# A helical minibinder against a PemK/MazF family toxin

The site posed a problem of mixed chemistry: covering exposed tryptophan, proline and leucine side chains while accommodating the polar and charged groups among them. It belonged to a type II toxin-antitoxin system PemK/MazF family toxin from Actinomycetes. All structures and outcomes here were computed, not measured.

Target sequence: MSRTPRPGDIFYVTDVSLSLPPEDDREVHASRRPCLILSCEEKNSQPGWPILLIAPISSSTNRRTQYCVKLGAGEGNLPRKCWVRVPAVQPLAKDDISDYLGSISQARLEEVQAGLMMYMGIDLASTEEELGSAGITFDPSL

Starting binder: MSEESKRREKMARAAIKRLEKELPKVNPKKRKQLKLIIEALKFAIENKDSSDLQDLINFLEAFNLFIHQ

Structure prediction before any mutation:
């Protein structure tokens, strides 16, 4: 039946539905790009909840930052290496996703989630406290 | 409800008020996205879901960085 988006899923989204840097906006011609789903399945499937949280994926290195996560060819059924643009994280209306492409591994999703926390300025010591109760340890000095 | 849940709801109502003041200041595409966030905050308040409020508050910090680039 319908596929409920899950964190780590990749769906195509038309570029006109995305807020992209000004140079990307000028180059938009109703093309589409893969976007990584970051929002949780519970909210994605909840009637009345209007938002998916997504990060666009790009093969270009033009605006790569330390927060972008490199994906190799074949990950998530992506045809070539590309980057998850964590700094471009944005809300998207649930109806604006189109075709499912594939999914990344849990380990890669966790890399993206860590990059997002760092970009948002969330204190990793506070996050480590929550993850420490689940048995995961960070070293914030590194 | 817990003290933390009540505090999160108060923060969410304040965020809605601030976001509504920002709507005319952002470009039309980001304005659409901002309206989605406002709708989600209202939905979470109406359903008294404190976990949703925390997720949205965390998201607002990231999106605030994005919309002010």
């Amino acid at each position: 039946m319908s596929r409920t988006p899950r964190p780590g899923d990749i769906f195509y989204v038309t570029d006109v539905s995305l807020s992209l840097p000004p140079e990307d906006d000028r180059e938009v011609h109703a093309s589409r790009r893969p976007c990584l789903i970051l929002s949780c399945e519970e909210k994605n499937s909840q009637p009345g909840w209007p938002i998916l949280l997504i990060a666009p994926i790009s093969s270009s290195t033009n605006r790569r930052t330390q927060y972008c996560v490199k994906l190799g060819a074949g990950e998530g059924n992506l045809p070539r290496k590309c980057w998850v643009r964590v700094p471009a994280v944005q809300p998207l209306a649930k109806d604006d996703i189109s075709d499912y492409l594939g999914s990344i591994s849990q380990a890669r999703l966790e890399e993206v989630q860590a990059g997002l926390m760092m970009y948002m300025g969330i204190d990793l010591a506070s996050t480590e406290e929550e993850l420490g109760s689940a048995g995961i340890t960070f070293d914030p000095s590194l | 409800m817990s003290e933390e849940s009540k505090r999160r709801e108060k923060m969410a109502r304040a965020a809605i008020k601030r976001l509504e003041k920002e709507l005319p200041k952002v470009n039309p595409k980001k304005r659409k996205q901002l309206k989605l966030i406002i709708e989600a905050l209202k939905f979470a308040i109406e359903n008294k879901d404190s976990s949703d409020l925390q997720d949205l508050i965390n998201f607002l910090e990231a999106f605030n960085l994005f919309i002010h680039q």

The 69-residue binder met the target mainly through helices 2 and 3. Each step mutated the best design so far, called the parent sequence.

## The Asp96 edge and the Trp49 loop

In step 1, given arginine in place of Lys32 and asparagine in place of Asp55, the binder was predicted to bind better. Arg32, on helix 2, kept the salt bridge to target Asp96, while position 55 made no steady contact either way. The contacts did not explain the gain. Both mutations were carried forward.

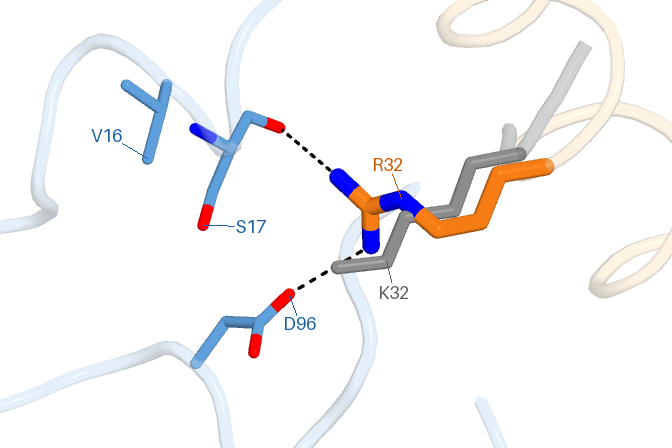
Arginine in place of Lys32 near target Val16, Ser17 and Asp96, with the old side chain gray, the new one orange and target residues blue. Only one of the repeated predictions is pictured each time, with dashes for its possible hydrogen bonds; some don't hold up in repeat predictions, and the text doesn't count them.

Step 2 swapped in asparagine for Ala40, serine for Phe43, asparagine for Asp49 and methionine for Leu56, which severely impaired predicted binding. No reliable pose emerged. Binder Ala40, Phe43 and Leu56 had surrounded target Trp49, and binder Asp49 had paired with target Lys43. Disrupting that nonpolar cover was a plausible cause, though no mutation was isolated. The parent stayed.

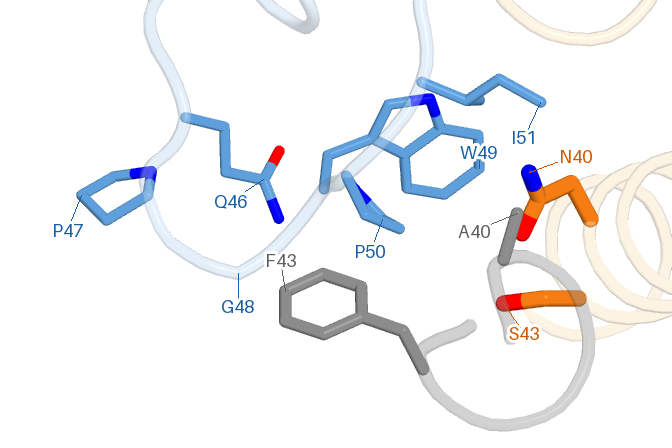
Asparagine in place of Ala40 and serine in place of Phe43, by target Gly48, Trp49, Pro50 and Ile51.

Step 3 evaluated alanine in place of both Phe43 and Phe66. Predicted binding was far weaker, with no dependable placement, and the pair was dropped. The first ring had covered target Gln46, Gly48 and Trp49, the second target Ser19 and Ala88. Methyl groups probably left too much of these surfaces bare.

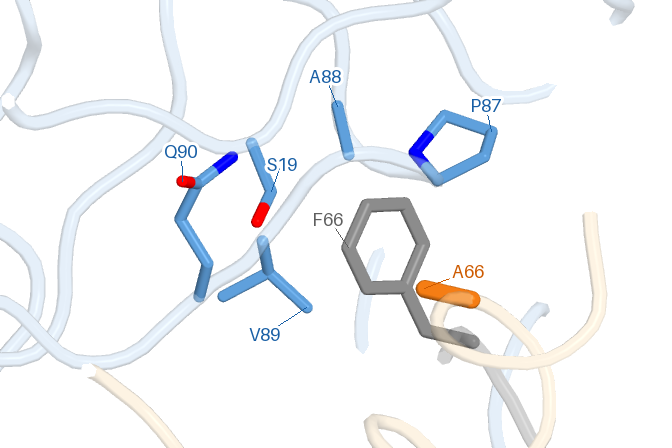
Alanine in place of Phe66, near target Ser19, Ala88 and Gln90.

## Helix 3 and the Ser19 loop

Following step 4, isoleucine in place of Phe59, the modelled complex was more stable. The helix 3 ring had touched target Leu53, Gln90 and Pro91, whereas isoleucine retained only Leu53. Binder Gln33 also stopped packing against target Pro91. A smaller side chain may have fitted more comfortably despite touching less. This became the parent sequence.

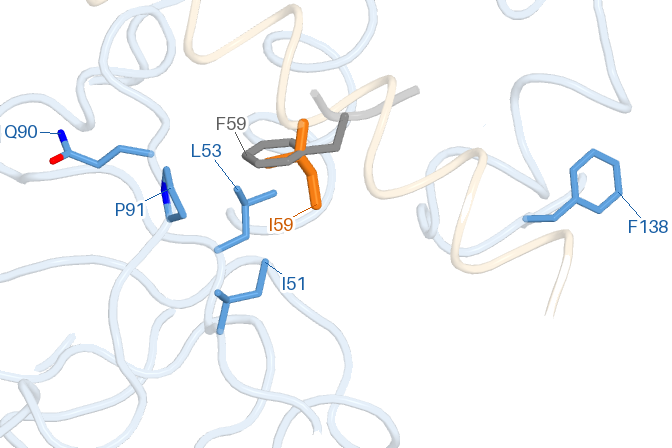
Isoleucine in place of Phe59, among target Leu53, Gln90 and Pro91.

The step 5 binder, bearing arginine in place of Lys29 and leucine in place of Phe66, far outperformed the parent in prediction. Arg29 stayed against target Val16 and traded backbone hydrogen bonds to target Asp15 and Leu18 for a salt bridge to target Asp25. Leu66 kept target Ser19 and Ala88, released Leu20 and Pro21, and reached Gln90. Binder Ala62 and Leu65 lost packing on target Met120 and Tyr119. Both mutations were kept, with the credit undivided.

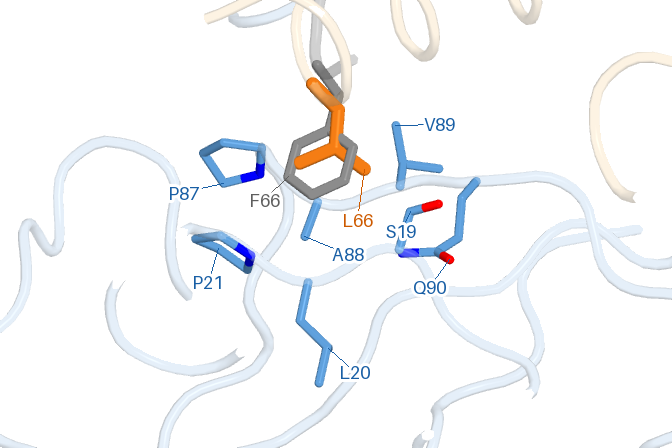
Leucine in place of Phe66, beside target Ser19, Leu20, Pro21, Ala88 and Gln90.

In step 6, with phenylalanine in place of both Arg29 and Leu65, the binder was expected to bind far worse. Its position became uncertain. A ring could not replace Arg29's salt bridge to target Asp25, and Leu65 had only grazed target Tyr119. Lost charge or added bulk could have been responsible. Neither was kept.

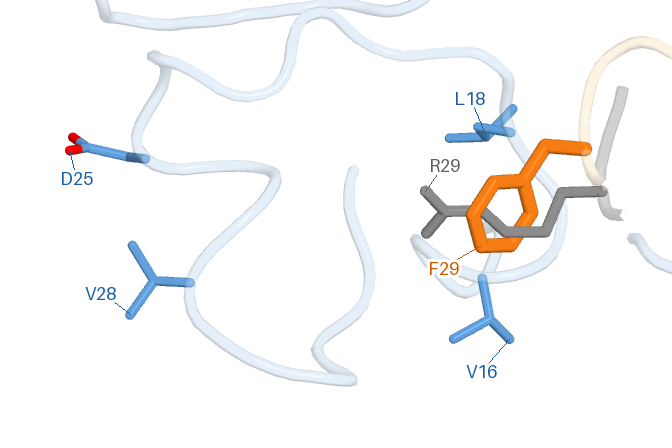
Phenylalanine in place of Arg29, near target Val16, Leu18 and Asp25.

## The flanks of the interface

Step 7 introduced leucine in place of Arg8 and lysine in place of Glu39, leaving predicted binding about the same. Position 8, on helix 1, had no steady target contact. Lys39 rested on target Pro50 as glutamate had, suggesting that the contact relied on the side chain's carbon stem more than its charge. The parent was retained.

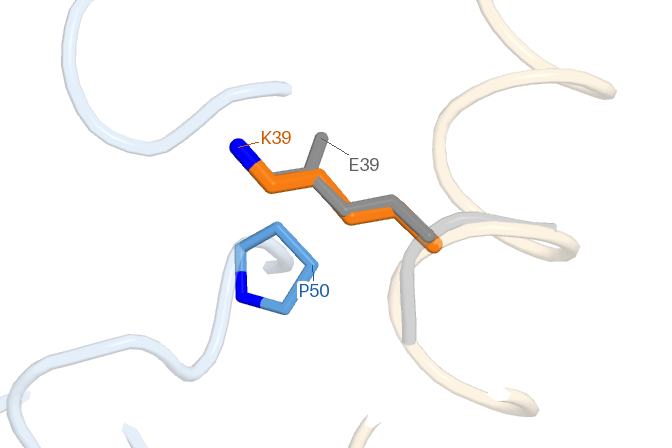
Lysine in place of Glu39, against target Pro50.

Step 8 tested leucine in place of both Arg8 and Ala62. Predicted binding roughly matched the parent's. Ala62 had brushed target Val89 and Met120, while leucine packed against target Tyr119 and Met120. The added contact brought no evident benefit, and the parent stayed.

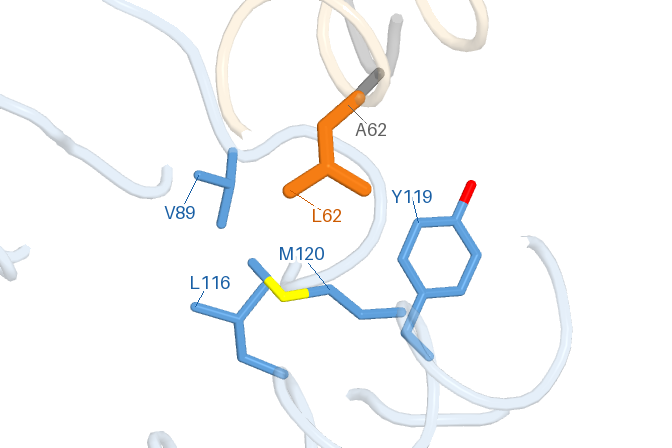
Leucine in place of Ala62, near target Val89, Tyr119 and Met120.

## Around Gln90 and Pro91

After step 9, methionine in place of Arg8 and valine in place of Ile37, the computed complex was far less stable. Val37 still touched target Pro91, but binder Leu36 lost target Leu92. Since position 8 remained out of contact and had tolerated leucine, the shorter Val37 was the likelier cause. Both were discarded.

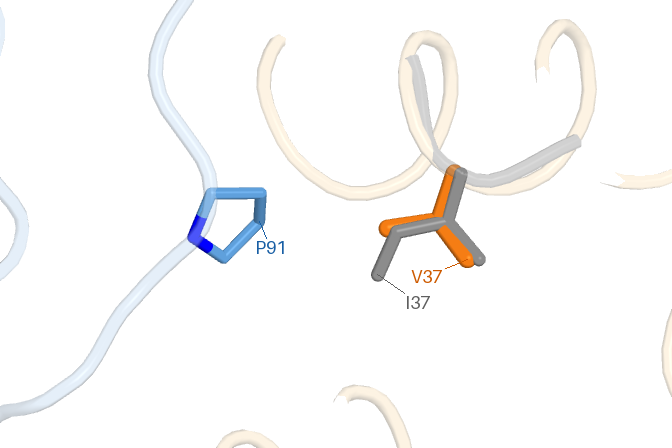
Valine in place of Ile37, against target Pro91.

The step 10 binder, carrying isoleucine in place of Gln33 and leucine in place of Ala62, fell far below the parent in prediction. Gln33 had hydrogen-bonded to target Ser19, Gln90 and the Pro91 backbone. Isoleucine could only pack against the latter two, and the binder shifted, with Leu62 meeting target Leu53, Leu116 and Met120. Leu62 had been tolerated earlier, which implicated the lost hydrogen bonds. The parent stood.

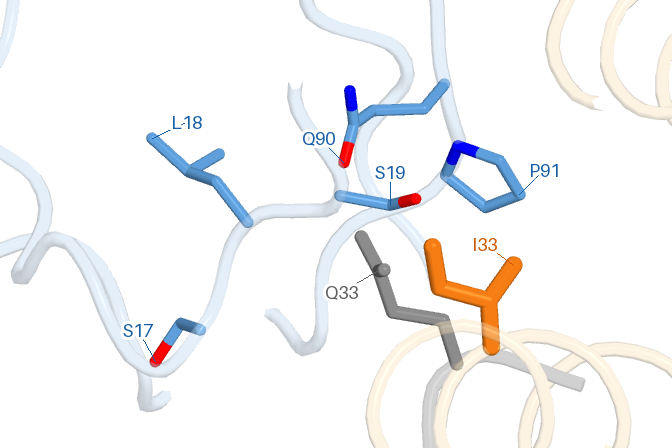
Isoleucine in place of Gln33, among target Ser19, Gln90 and Pro91.

In step 11, given glutamate in place of Gln54 and phenylalanine in place of Leu66, the binder was predicted to bind far worse. The restored ring exchanged target Gln90 for Leu20, and binder contacts with target Tyr119 and Met120 returned. Position 54 made no steady contact. This agreed with step 5 in favoring Leu66, although the new negative charge could also have mattered. Both were dropped.

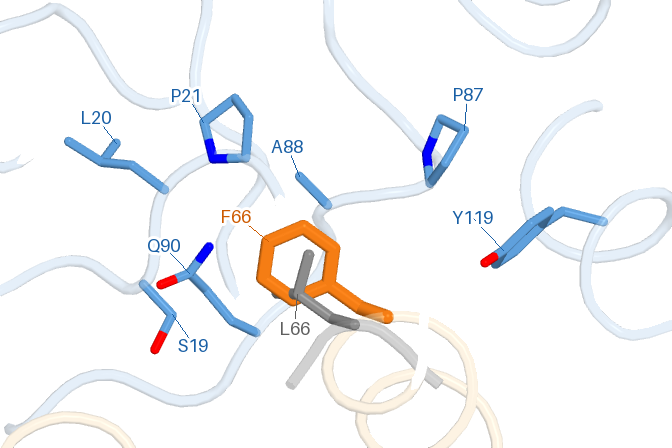
Phenylalanine in place of Leu66, beside target Ser19, Leu20 and Ala88.

## Along helix 3

Step 12 swapped in glutamine for Met1, valine for Lys30, arginine for Gln54 and leucine for Asn58, boosting predicted binding. Position 1 stayed out of contact, and position 30 still only skimmed target Ser19. Arg54 newly packed against target Ile136. Where Asn58 had grazed target Met120 and Ile122, leucine settled on Met120 and Leu124. Wider nonpolar contact plausibly helped, and all four entered the parent together.

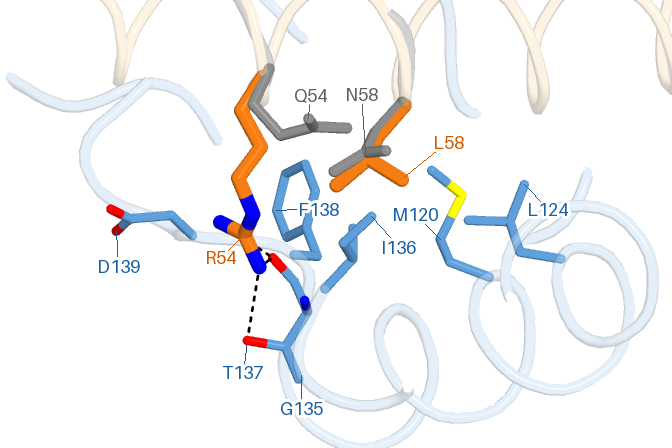
Leucine in place of Asn58 and arginine in place of Gln54 near target Met120, Leu124 and Ile136, with the old binder overlaid on the new pose.

Step 13 evaluated alanine in place of Phe63 and isoleucine in place of Leu66. Predicted binding was far weaker. Phe63 had spanned target Ser19, Gln90 and Pro91, none of which alanine held. The binder moved, Ile66 left its patch for target Pro91, and binder Leu36 and Ile59 lost target Leu92 and Leu53, respectively. The ring may have braced the interface. The parent stayed.

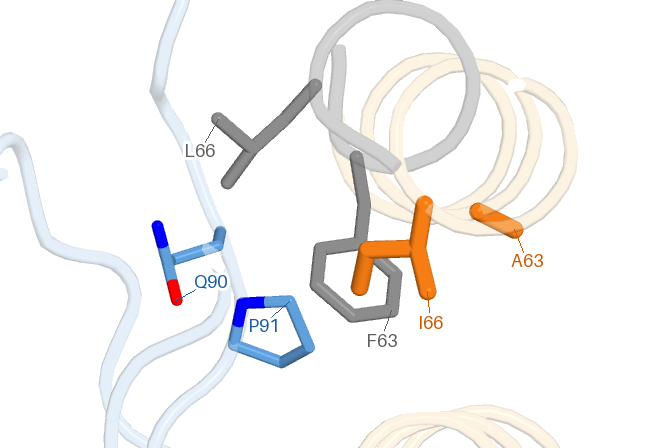
Isoleucine in place of Leu66 and alanine in place of Phe63 near target Gln90 and Pro91, with the old binder overlaid on the new pose.

## Helix 2 and the Pro50 surface

Following step 14, arginine in place of Ala40 and leucine in place of Asn55, the modelled complex was much less stable. Arg40 kept target Trp49 and Pro50 and hydrogen-bonded to the target's Gly48 backbone. Position 55 moved from target Leu142 to Lys43 and Trp49. The pose shifted and binder Gln33 lost its hydrogen bonds, perhaps because arginine needed more room than alanine. Neither was kept.

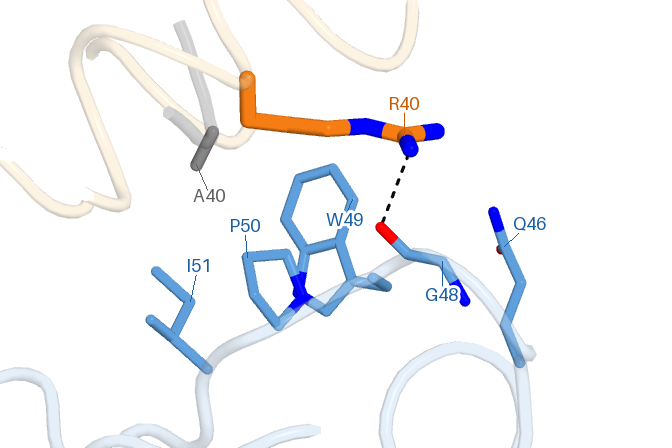
Arginine in place of Ala40, by target Gly48, Trp49 and Pro50.

The step 15 binder, bearing arginine in place of Leu36, aspartate in place of Glu39, lysine in place of Phe63 and asparagine in place of Gln69, greatly underperformed the parent in prediction. No trustworthy pose was found. Leu36 had packed against target Ile51, Leu92 and Ala93, and Phe63 against target Pro91. Charges at these nonpolar contacts probably cost more than shortening Glu39 or the peripheral Gln69. All were discarded.

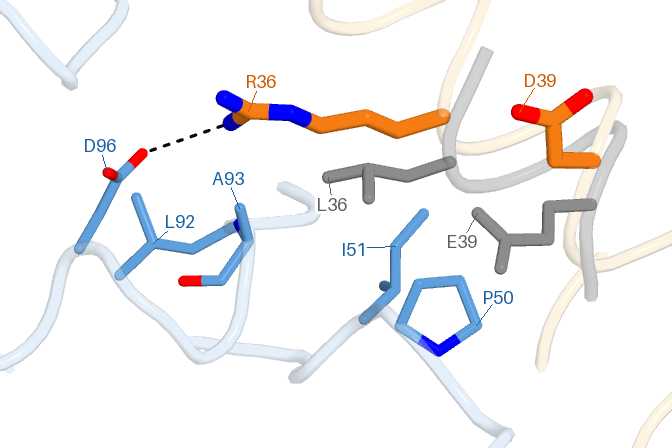
Arginine in place of Leu36 and aspartate in place of Glu39, near target Pro50, Ile51, Leu92 and Ala93.

In step 16, given valine in place of Ile37, proline in place of Glu39, aspartate in place of Asn55 and isoleucine in place of Glu61, the binder was expected to bind far worse. In a shifted pose, Val37 added target Ile51, Asp55 paired with target Lys43, and Ile61 reached target Phe138. However, Pro39 lost target Pro50, and binder Arg32 lost target Asp96. Proline may have distorted helix 2, though Val37 was also suspect. The parent stayed.

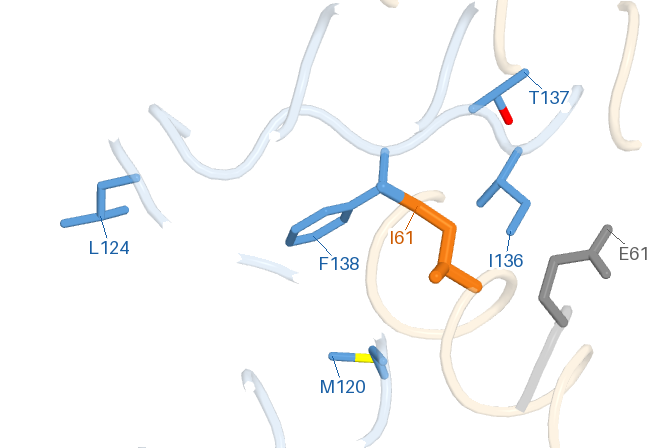
Isoleucine in place of Glu61, near target Met120, Leu124 and Phe138.

## What the target favored

The best design came from step 12 and was predicted to bind far better than the start, with a confidently modelled interface.

Final binder: QSEESKRREKMARAAIKRLEKELPKVNPRVRRQLKLIIEALKFAIENKDSSDLRNLILILEAFNLLIHQ

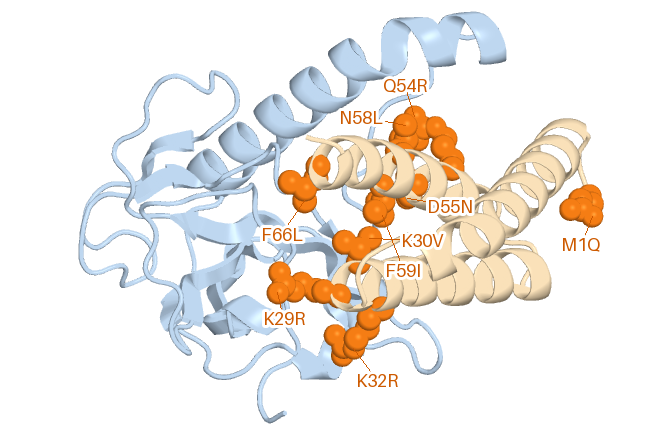
The whole final complex, with the target pale blue, the binder pale orange and side chains that differ from the start as orange spheres.

The predictions favored a nonpolar core: binder Leu36 on target Ile51 and Leu92, Ile37 and Phe63 on target Pro91, and a small Ala40 with Phe43 and Leu56 around target Trp49. Along helix 3, they favored aliphatic side chains over rings at 59 and probably 66, with Leu58 reaching target Met120 and Leu124.

The favored polar contacts were binder Gln33's hydrogen bonds to target Ser19, Gln90 and Pro91, Arg29's to the target's Val16 and Leu18 backbone, and salt bridges from Arg32 to target Asp96 and from Asp52 to target Lys43.

Mostly through combined mutations, the predictions argued against charging the core, shrinking binder Ile37, Phe43 or Phe63, enlarging Ala40, making position 33 nonpolar, or putting proline into helix 2.